# Antibody substitutions against a bacterial DUF4160 protein

The target is a bacterial DUF4160 domain-containing protein, possibly a single domain of it. The site spans a strand near the N-terminus, a helix near the C-terminus and adjoining loops.

Target sequence: MPTVLREGPYRFYWYSHEPGEPPHVHVDHGDHSAKFWLRPVALARNIGYSAQDLRRIRRIVEARQQDLLEAWHGYFGSERR

Starting antibody Fv: VH: QVQLVQSGAEVKKPGASVKVSCKGSGQELDITVRHWVRQAPGQRLEWIGEIKLSDGETKYNQKFKGRVTLTVDISASTAYMELSSLRSEDTAVYYCARGYWRTGVRLRIWGQGTLVTVSS VL: DVVMTQSPLSLPVTPGEPASISCRSSQSLLGSDGKTYLNWYLQKPGQSPQLLIYGVSNRYSGVPDRFSGSGSGTDFTLKISRVEAEDVGVYYCMQGLQYPLTFGQGTKVEIK

The two are predicted to dock like this:
Amino acid sequence: MPTVLREGPYRFYWYSHEPGEPPHVHVDHGDHSAKFWLRPVALARNIGYSAQDLRRIRRIVEARQQDLLEAWHGYFGSERR
Amino acid sequence: QVQLVQSGAEVKKPGASVKVSCKGSGQELDITVRHWVRQAPGQRLEWIGEIKLSDGETKYNQKFKGRVTLTVDISASTAYMELSSLRSEDTAVYYCARGYWRTGVRLRIWGQGTLVTVSS
Amino acid sequence: DVVMTQSPLSLPVTPGEPASISCRSSQSLLGSDGKTYLNWYLQKPGQSPQLLIYGVSNRYSGVPDRFSGSGSGTDFTLKISRVEAEDVGVYYCMQGLQYPLTFGQGTKVEIK
């Protein structure tokens, strides 16, 4: 599970083997975990984060969206299109 | 869009060293890699090495082993390439480029290039 | 080192007509992860190289759809469906599978 970005207390990552899902990122802090879609940025799953935490995470993902998409497509996308 | 800005042209004598800087704008993802590539007059592009910005991990083209050192200043978003024991055949435009570690998106954004001229 | 060989090395074209550039590698560019590590770059006159295609066929952000890449294993092709005046320059293939990263000789595309 490569770490793509560390910002504040949050670790952003994806699994090395993604089964054809749209671009997304997982974000962990402590026992909390979430999944965000990248196109468009939207919450996919939340385990334990407060609404305030989710707003912070969303702002980070939105600010980094283009870089995250480029890295995602470079990691996963060459054989699928 | 992130841009890479390199230091200016340099003229060096054989046996000297040169250090070229490559400054990025904005914060970088942790998987960001800075590559160095050169192009001698009339020649193809030649990869020199790469450095991962987050931890300074390096890979070098063995052709340059012992003569090249790649470093980073993470707080300044700046990578450096130092090439020592210069020879006239080291005259080239030196590019830095940005890509992502372990991805097919290598050498995606390029700096403007730095001409290094080695002459007596 | 993986040797990358391009043909032709010079390609004069008439605007509006198609162009095709071949790239061959001395060994397979298919990684154990199932990805193929072949990129295409354009260096316009007086400019730095710019990424066009990564992973054989994926257009980089902002690259017009008249550019397409194809191939597998050791044989790869870049096509320009209709050449425009802004497409002049030197095209390079690059392999990213094995260190050192290596480039082809370049194909100079110019207007007749």

All structures here are computer models, and the effects on binding are predicted from them rather than measured. Antibody residues carry H: or L: for the heavy or light chain and are numbered sequentially along each; unprefixed residues belong to the target.

## H:E28K

Would swapping the starting design for H:E28K improve binding? No, a setback is predicted. H:Glu28 in CDR-H1 grazes Arg64, whereas the lysine variant has no reliable placement. Repulsion between two positive charges is a plausible cause.

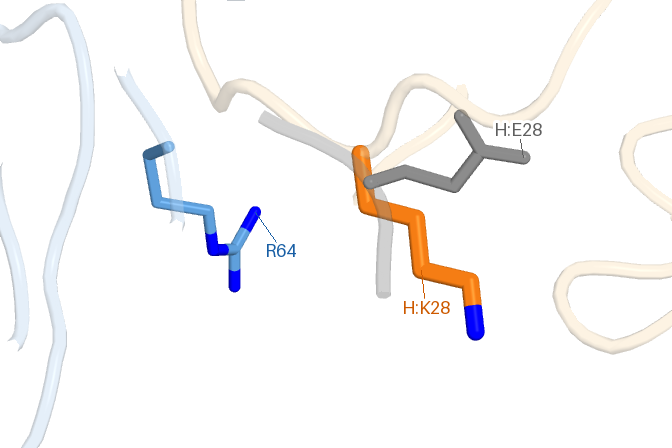
H:E28K beside Arg64, with the old side chain gray, the new one orange and target residues blue. These views use one predicted model apiece and draw its polar contacts as dashes; the text counts only contacts that most of the models share.

## H:L29Q

What would H:L29Q do to binding? It is expected to weaken it. H:Leu29 in CDR-H1 rests against Leu5, Asp67 and Leu68, bridging strand and helix. The variant's pose is uncertain, and polar glutamine probably suits those leucines poorly.

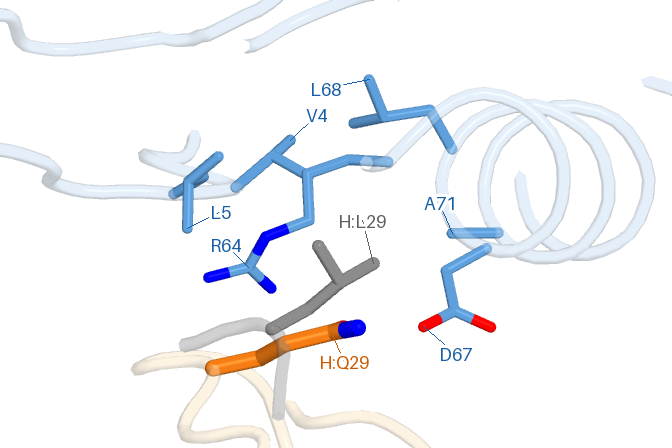
H:L29Q laid onto the earlier pose, near Leu5, Asp67 and Leu68.

## H:I31F

Should H:I31F be avoided? Yes, predicted binding drops. H:Ile31 in CDR-H1 makes a hydrophobic contact with Val4. Phenylalanine yields no dependable pose, perhaps because its ring is too bulky.

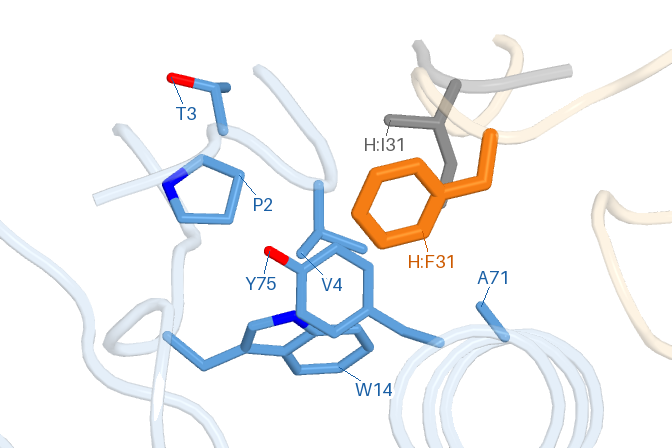
H:I31F with Val4, Trp14 and Tyr75.

## H:I31Y

Is binding preserved with H:I31Y? No, it is predicted to fall. Isoleucine's fit against Val4 gives way to an uncertain arrangement, again suggesting that an aromatic ring is the wrong shape here.

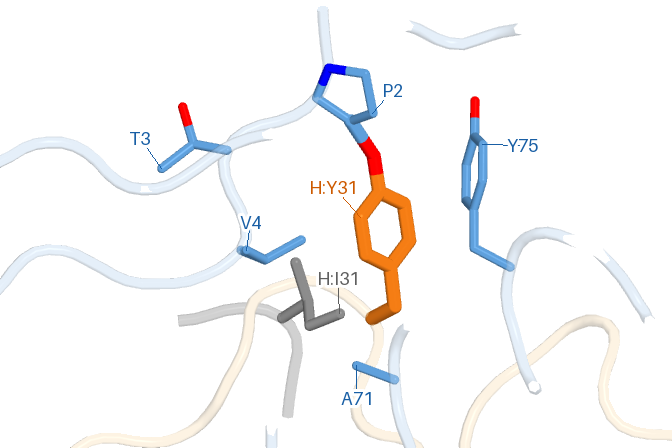
H:I31Y with Pro2, Val4 and Tyr75.

## H:D30W

Would H:D30W improve on the best design so far? No, it is a computed setback. H:Asp30 in CDR-H1 pairs backbone to backbone with Val4, lies against Leu5 and hydrogen-bonds to the Arg6 backbone. The variant cannot be placed reliably; tryptophan may crowd this close approach to the strand.

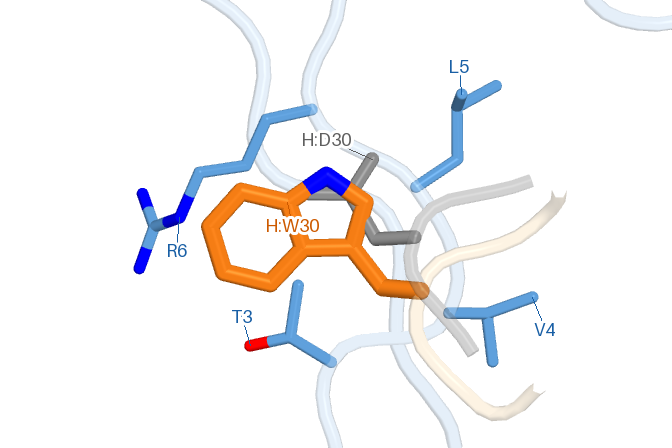
H:D30W beside Val4, Leu5 and Arg6.

## H:Y100K

How would H:Y100K affect binding? It is predicted to weaken it. H:Tyr100 in CDR-H3 lies against the helix at Glu70 and Ala71, while lysine leaves the pose unresolved. The ring's broad surface may matter more than a charge complementary to Glu70.

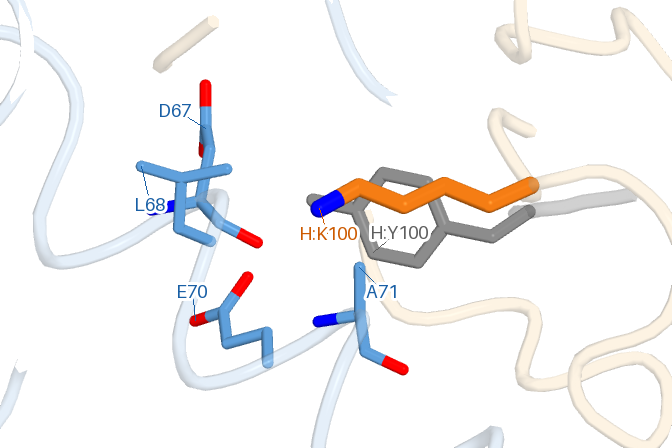
H:Y100K laid onto the earlier pose, near Asp67, Glu70 and Ala71.

## L:S61R

Is L:S61R one to avoid? Not necessarily; it is predicted to be neutral. L:Ser61 in CDR-L2 only brushes Glu70, whereas arginine forms a salt bridge with it, and H:Leu29 gains contact with Val4. These additions bring no clear benefit, so the starting design stays.

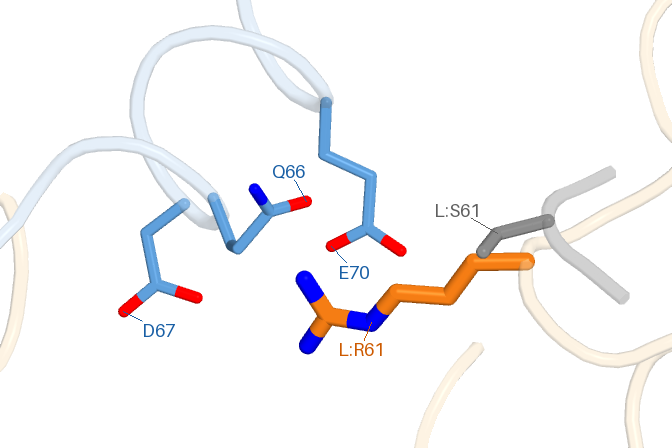
L:S61R with Gln66, Asp67 and Glu70.

## H:Y100N

Does binding hold up with H:Y100N? No, modelled binding is reduced. Tyrosine covers Glu70 and Ala71, but the smaller asparagine gives no trustworthy pose. As with lysine, losing the ring's packing is a likely cause.

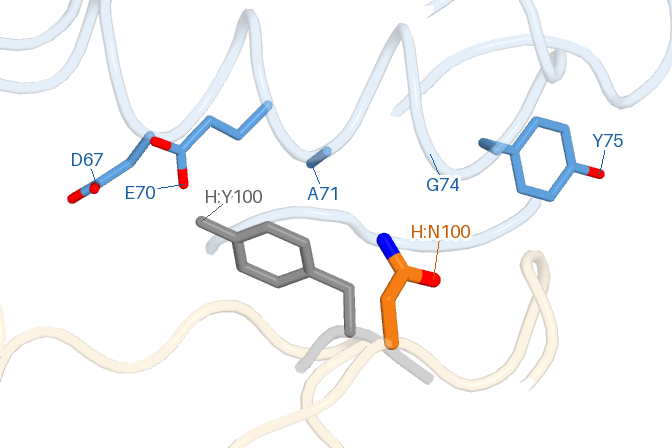
H:Y100N with Glu70, Ala71 and Gly74.

## H:W101E

Would switching to H:W101E help? Yes, an improvement is predicted, and it is carried forward. H:Trp101 in CDR-H3 has no consistent target contact, and glutamate just reaches Tyr75. Meanwhile H:Ile31 gains packing against Tyr75, and L:Lys35 loses its hydrogen bond to that residue's backbone. The benefit may be indirect, with the loops settling differently once the bulky ring is gone.

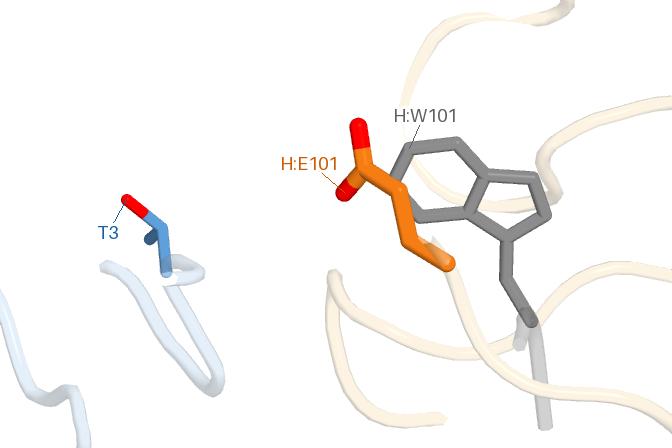
H:W101E with Thr3.

## H:R108S

What should H:R108S do to binding strength? Probably nothing, by the prediction, and it is not kept. In the best design so far, H:Arg108 in CDR-H3 only skims Glu70 and Gly74. Serine hydrogen-bonds to Glu70, and further bonds link L:Tyr60 to Glu70 and H:Gln27 to the Arg6 backbone. The contacts do not explain why no gain follows.

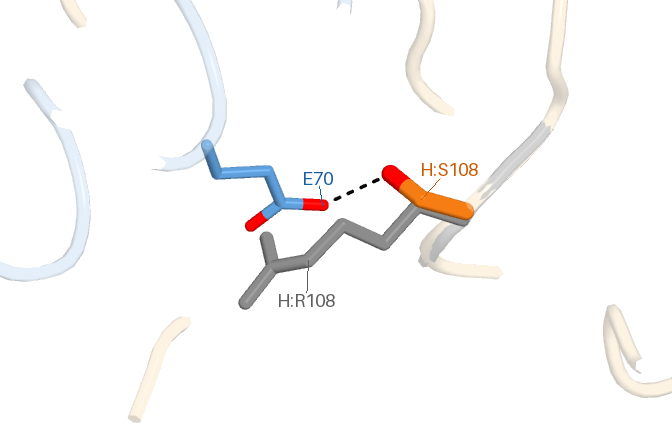
H:R108S beside Glu70, with the old binder laid onto the new pose.

## H:I31L

Should a designer steer clear of H:I31L? Yes, computed binding drops. H:Ile31 now nestles among Val4, Trp14 and Tyr75 and shares a backbone hydrogen bond with Val4. Leucine is the same size yet gives no settled pose, suggesting that isoleucine's branching pattern matters.

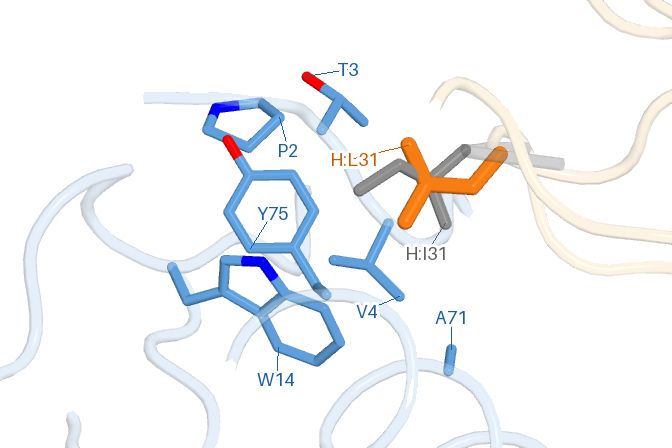
H:I31L with Val4, Trp14 and Tyr75.

## H:D30T

Does H:D30T preserve binding? No, a reduction is predicted. Threonine keeps the backbone pairing with Val4 and adds hydrogen bonds to the Thr3 and Val4 backbones, but gives up aspartate's contacts with Leu5 and Arg6, which may be worth more. H:Arg98 also loses a salt bridge with Glu70.

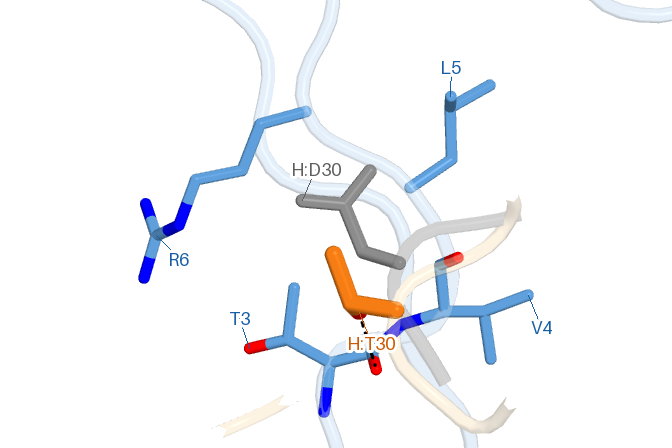
H:D30T beside Thr3, Val4, Leu5 and Arg6.

## H:R106N

Would H:R106N beat the best design so far? Yes, it is a predicted improvement and joins H:W101E. H:Arg106 in CDR-H3 makes glancing contact with Gly74 and Gly77, whereas asparagine hydrogen-bonds to the Gly74 backbone. A short amide may fit better where glycine leaves the backbone accessible. H:Arg108 also settles against Gly74, and L:Tyr60 gains packing and a hydrogen bond with Glu70, although H:Arg98 loses its salt bridge there.

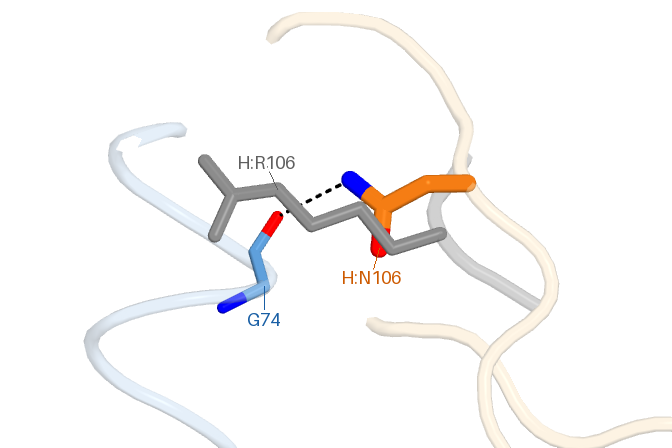
H:R106N beside Gly74, with the old binder laid onto the new pose.

## H:I31P

What effect would H:I31P have? It is expected to weaken binding greatly. H:Ile31 contacts Pro2, Val4, Trp14 and Tyr75, while the proline variant has no convincing placement. Proline lacks a backbone NH and constrains the chain, so it probably disrupts both this packing and the backbone hydrogen bond with Val4.

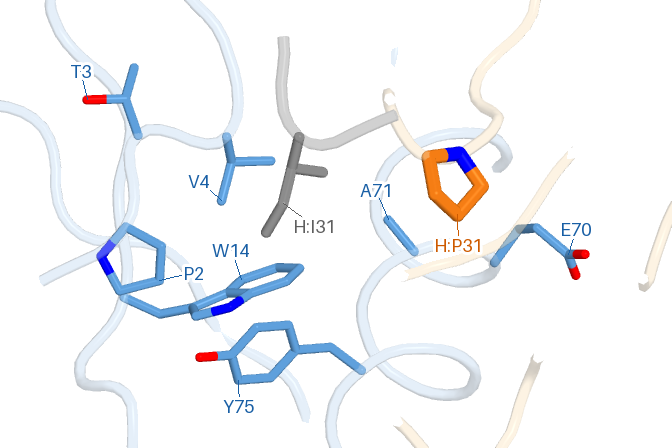
H:I31P laid onto the earlier pose, near Pro2, Val4, Trp14 and Tyr75.

## L:Y60R

Should L:Y60R be avoided? Not necessarily; it is modelled as neutral and is not kept. In CDR-L2, a salt bridge with Glu70 replaces tyrosine's hydrogen bond and packing there. L:Tyr54 gains contacts with Ser78 and the Glu79 backbone, while H:Tyr100 loses its packing against Gly74. These changes may cancel out.

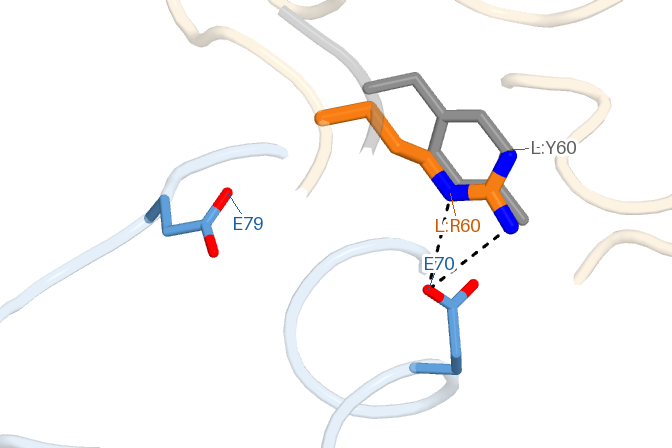
L:Y60R with Glu70 and Glu79.

## H:R102G

Is binding preserved with H:R102G? It is predicted to be preserved and greatly improved, so the substitution is kept. H:Arg102 in CDR-H3 leans against Tyr75, which glycine hardly reaches, so the contacts do not explain the gain. Glycine's backbone freedom may let the loop adopt a less strained shape.

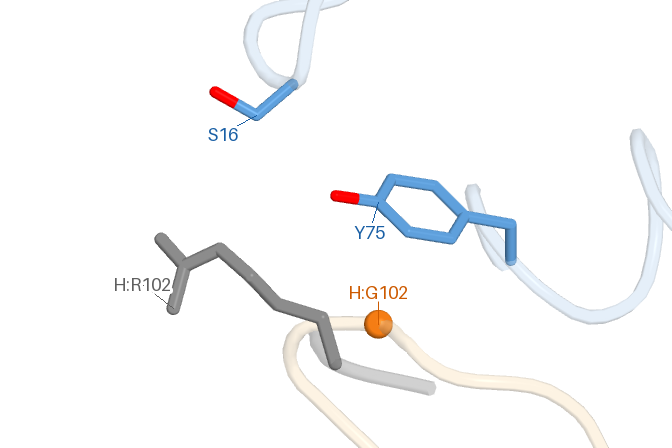
H:R102G with Ser16 and Tyr75.

## L:N58D

Would trading the best design so far for L:N58D help? No, it is predicted to be a lateral change and is left out. L:Asn58 in CDR-L2 lightly contacts Gly77, Ser78 and Glu79, while aspartate rests against Ser78. This position appears to tolerate either side chain.

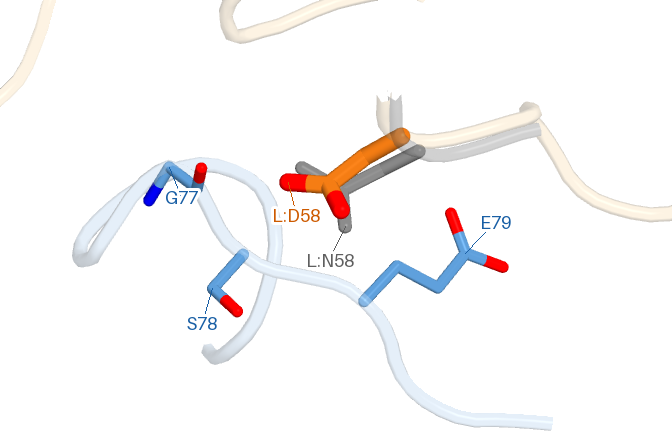
L:N58D beside Gly77, Ser78 and Glu79.

## What the target wants from a binder

The best design overall is H:W101E+H:R102G+H:R106N, predicted to bind far better than the start, with a confidently modelled interface.

Final sequences: VH: QVQLVQSGAEVKKPGASVKVSCKGSGQELDITVRHWVRQAPGQRLEWIGEIKLSDGETKYNQKFKGRVTLTVDISASTAYMELSSLRSEDTAVYYCARGYEGTGVNLRIWGQGTLVTVSS VL: DVVMTQSPLSLPVTPGEPASISCRSSQSLLGSDGKTYLNWYLQKPGQSPQLLIYGVSNRYSGVPDRFSGSGSGTDFTLKISRVEAEDVGVYYCMQGLQYPLTFGQGTKVEIK

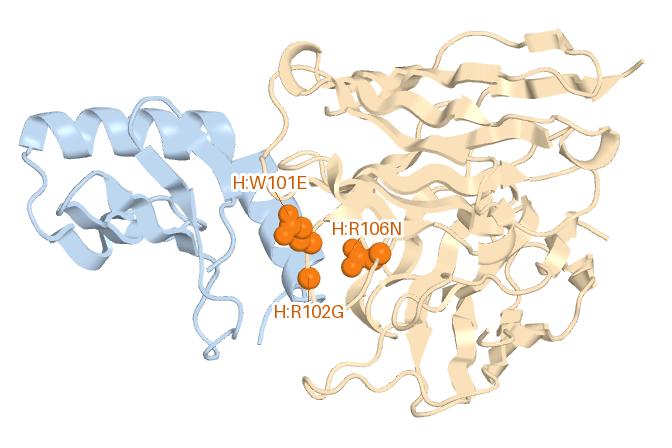
The final complex, with the target pale blue, the binder pale orange and the side chains changed by H:W101E+H:R102G+H:R106N as orange spheres.

Along the target's strand, the predictions favor backbone pairing supported by well-fitted hydrophobic side chains. H:Leu29 spans Val4, Leu5, Asp67 and Leu68; H:Asp30 bonds to the Val4 and Arg6 backbones; and H:Ile31 fits among Pro2, Val4, Trp14 and Tyr75.

Along the helix, they favor aromatic H:Tyr100 over Glu70, Ala71 and Gly74, with smaller residues replacing bulky ones nearby: acidic H:Glu101 against Tyr75, flexible H:Gly102, and the short amide H:Asn106 bonding to the Gly74 backbone. H:Arg108 and L:Tyr60 engage Glu70 but tolerate the polar replacements tried, and new salt bridges to Glu70 bring no predicted gain. L:Lys35 and L:Tyr54 hydrogen-bond to Phe76 and Glu79, respectively.

The predictions disfavor lysine for H:Glu28, glutamine for H:Leu29, tryptophan or threonine for H:Asp30, and lysine or asparagine for H:Tyr100. At H:Ile31 they disfavor aromatic rings, leucine and, above all, proline.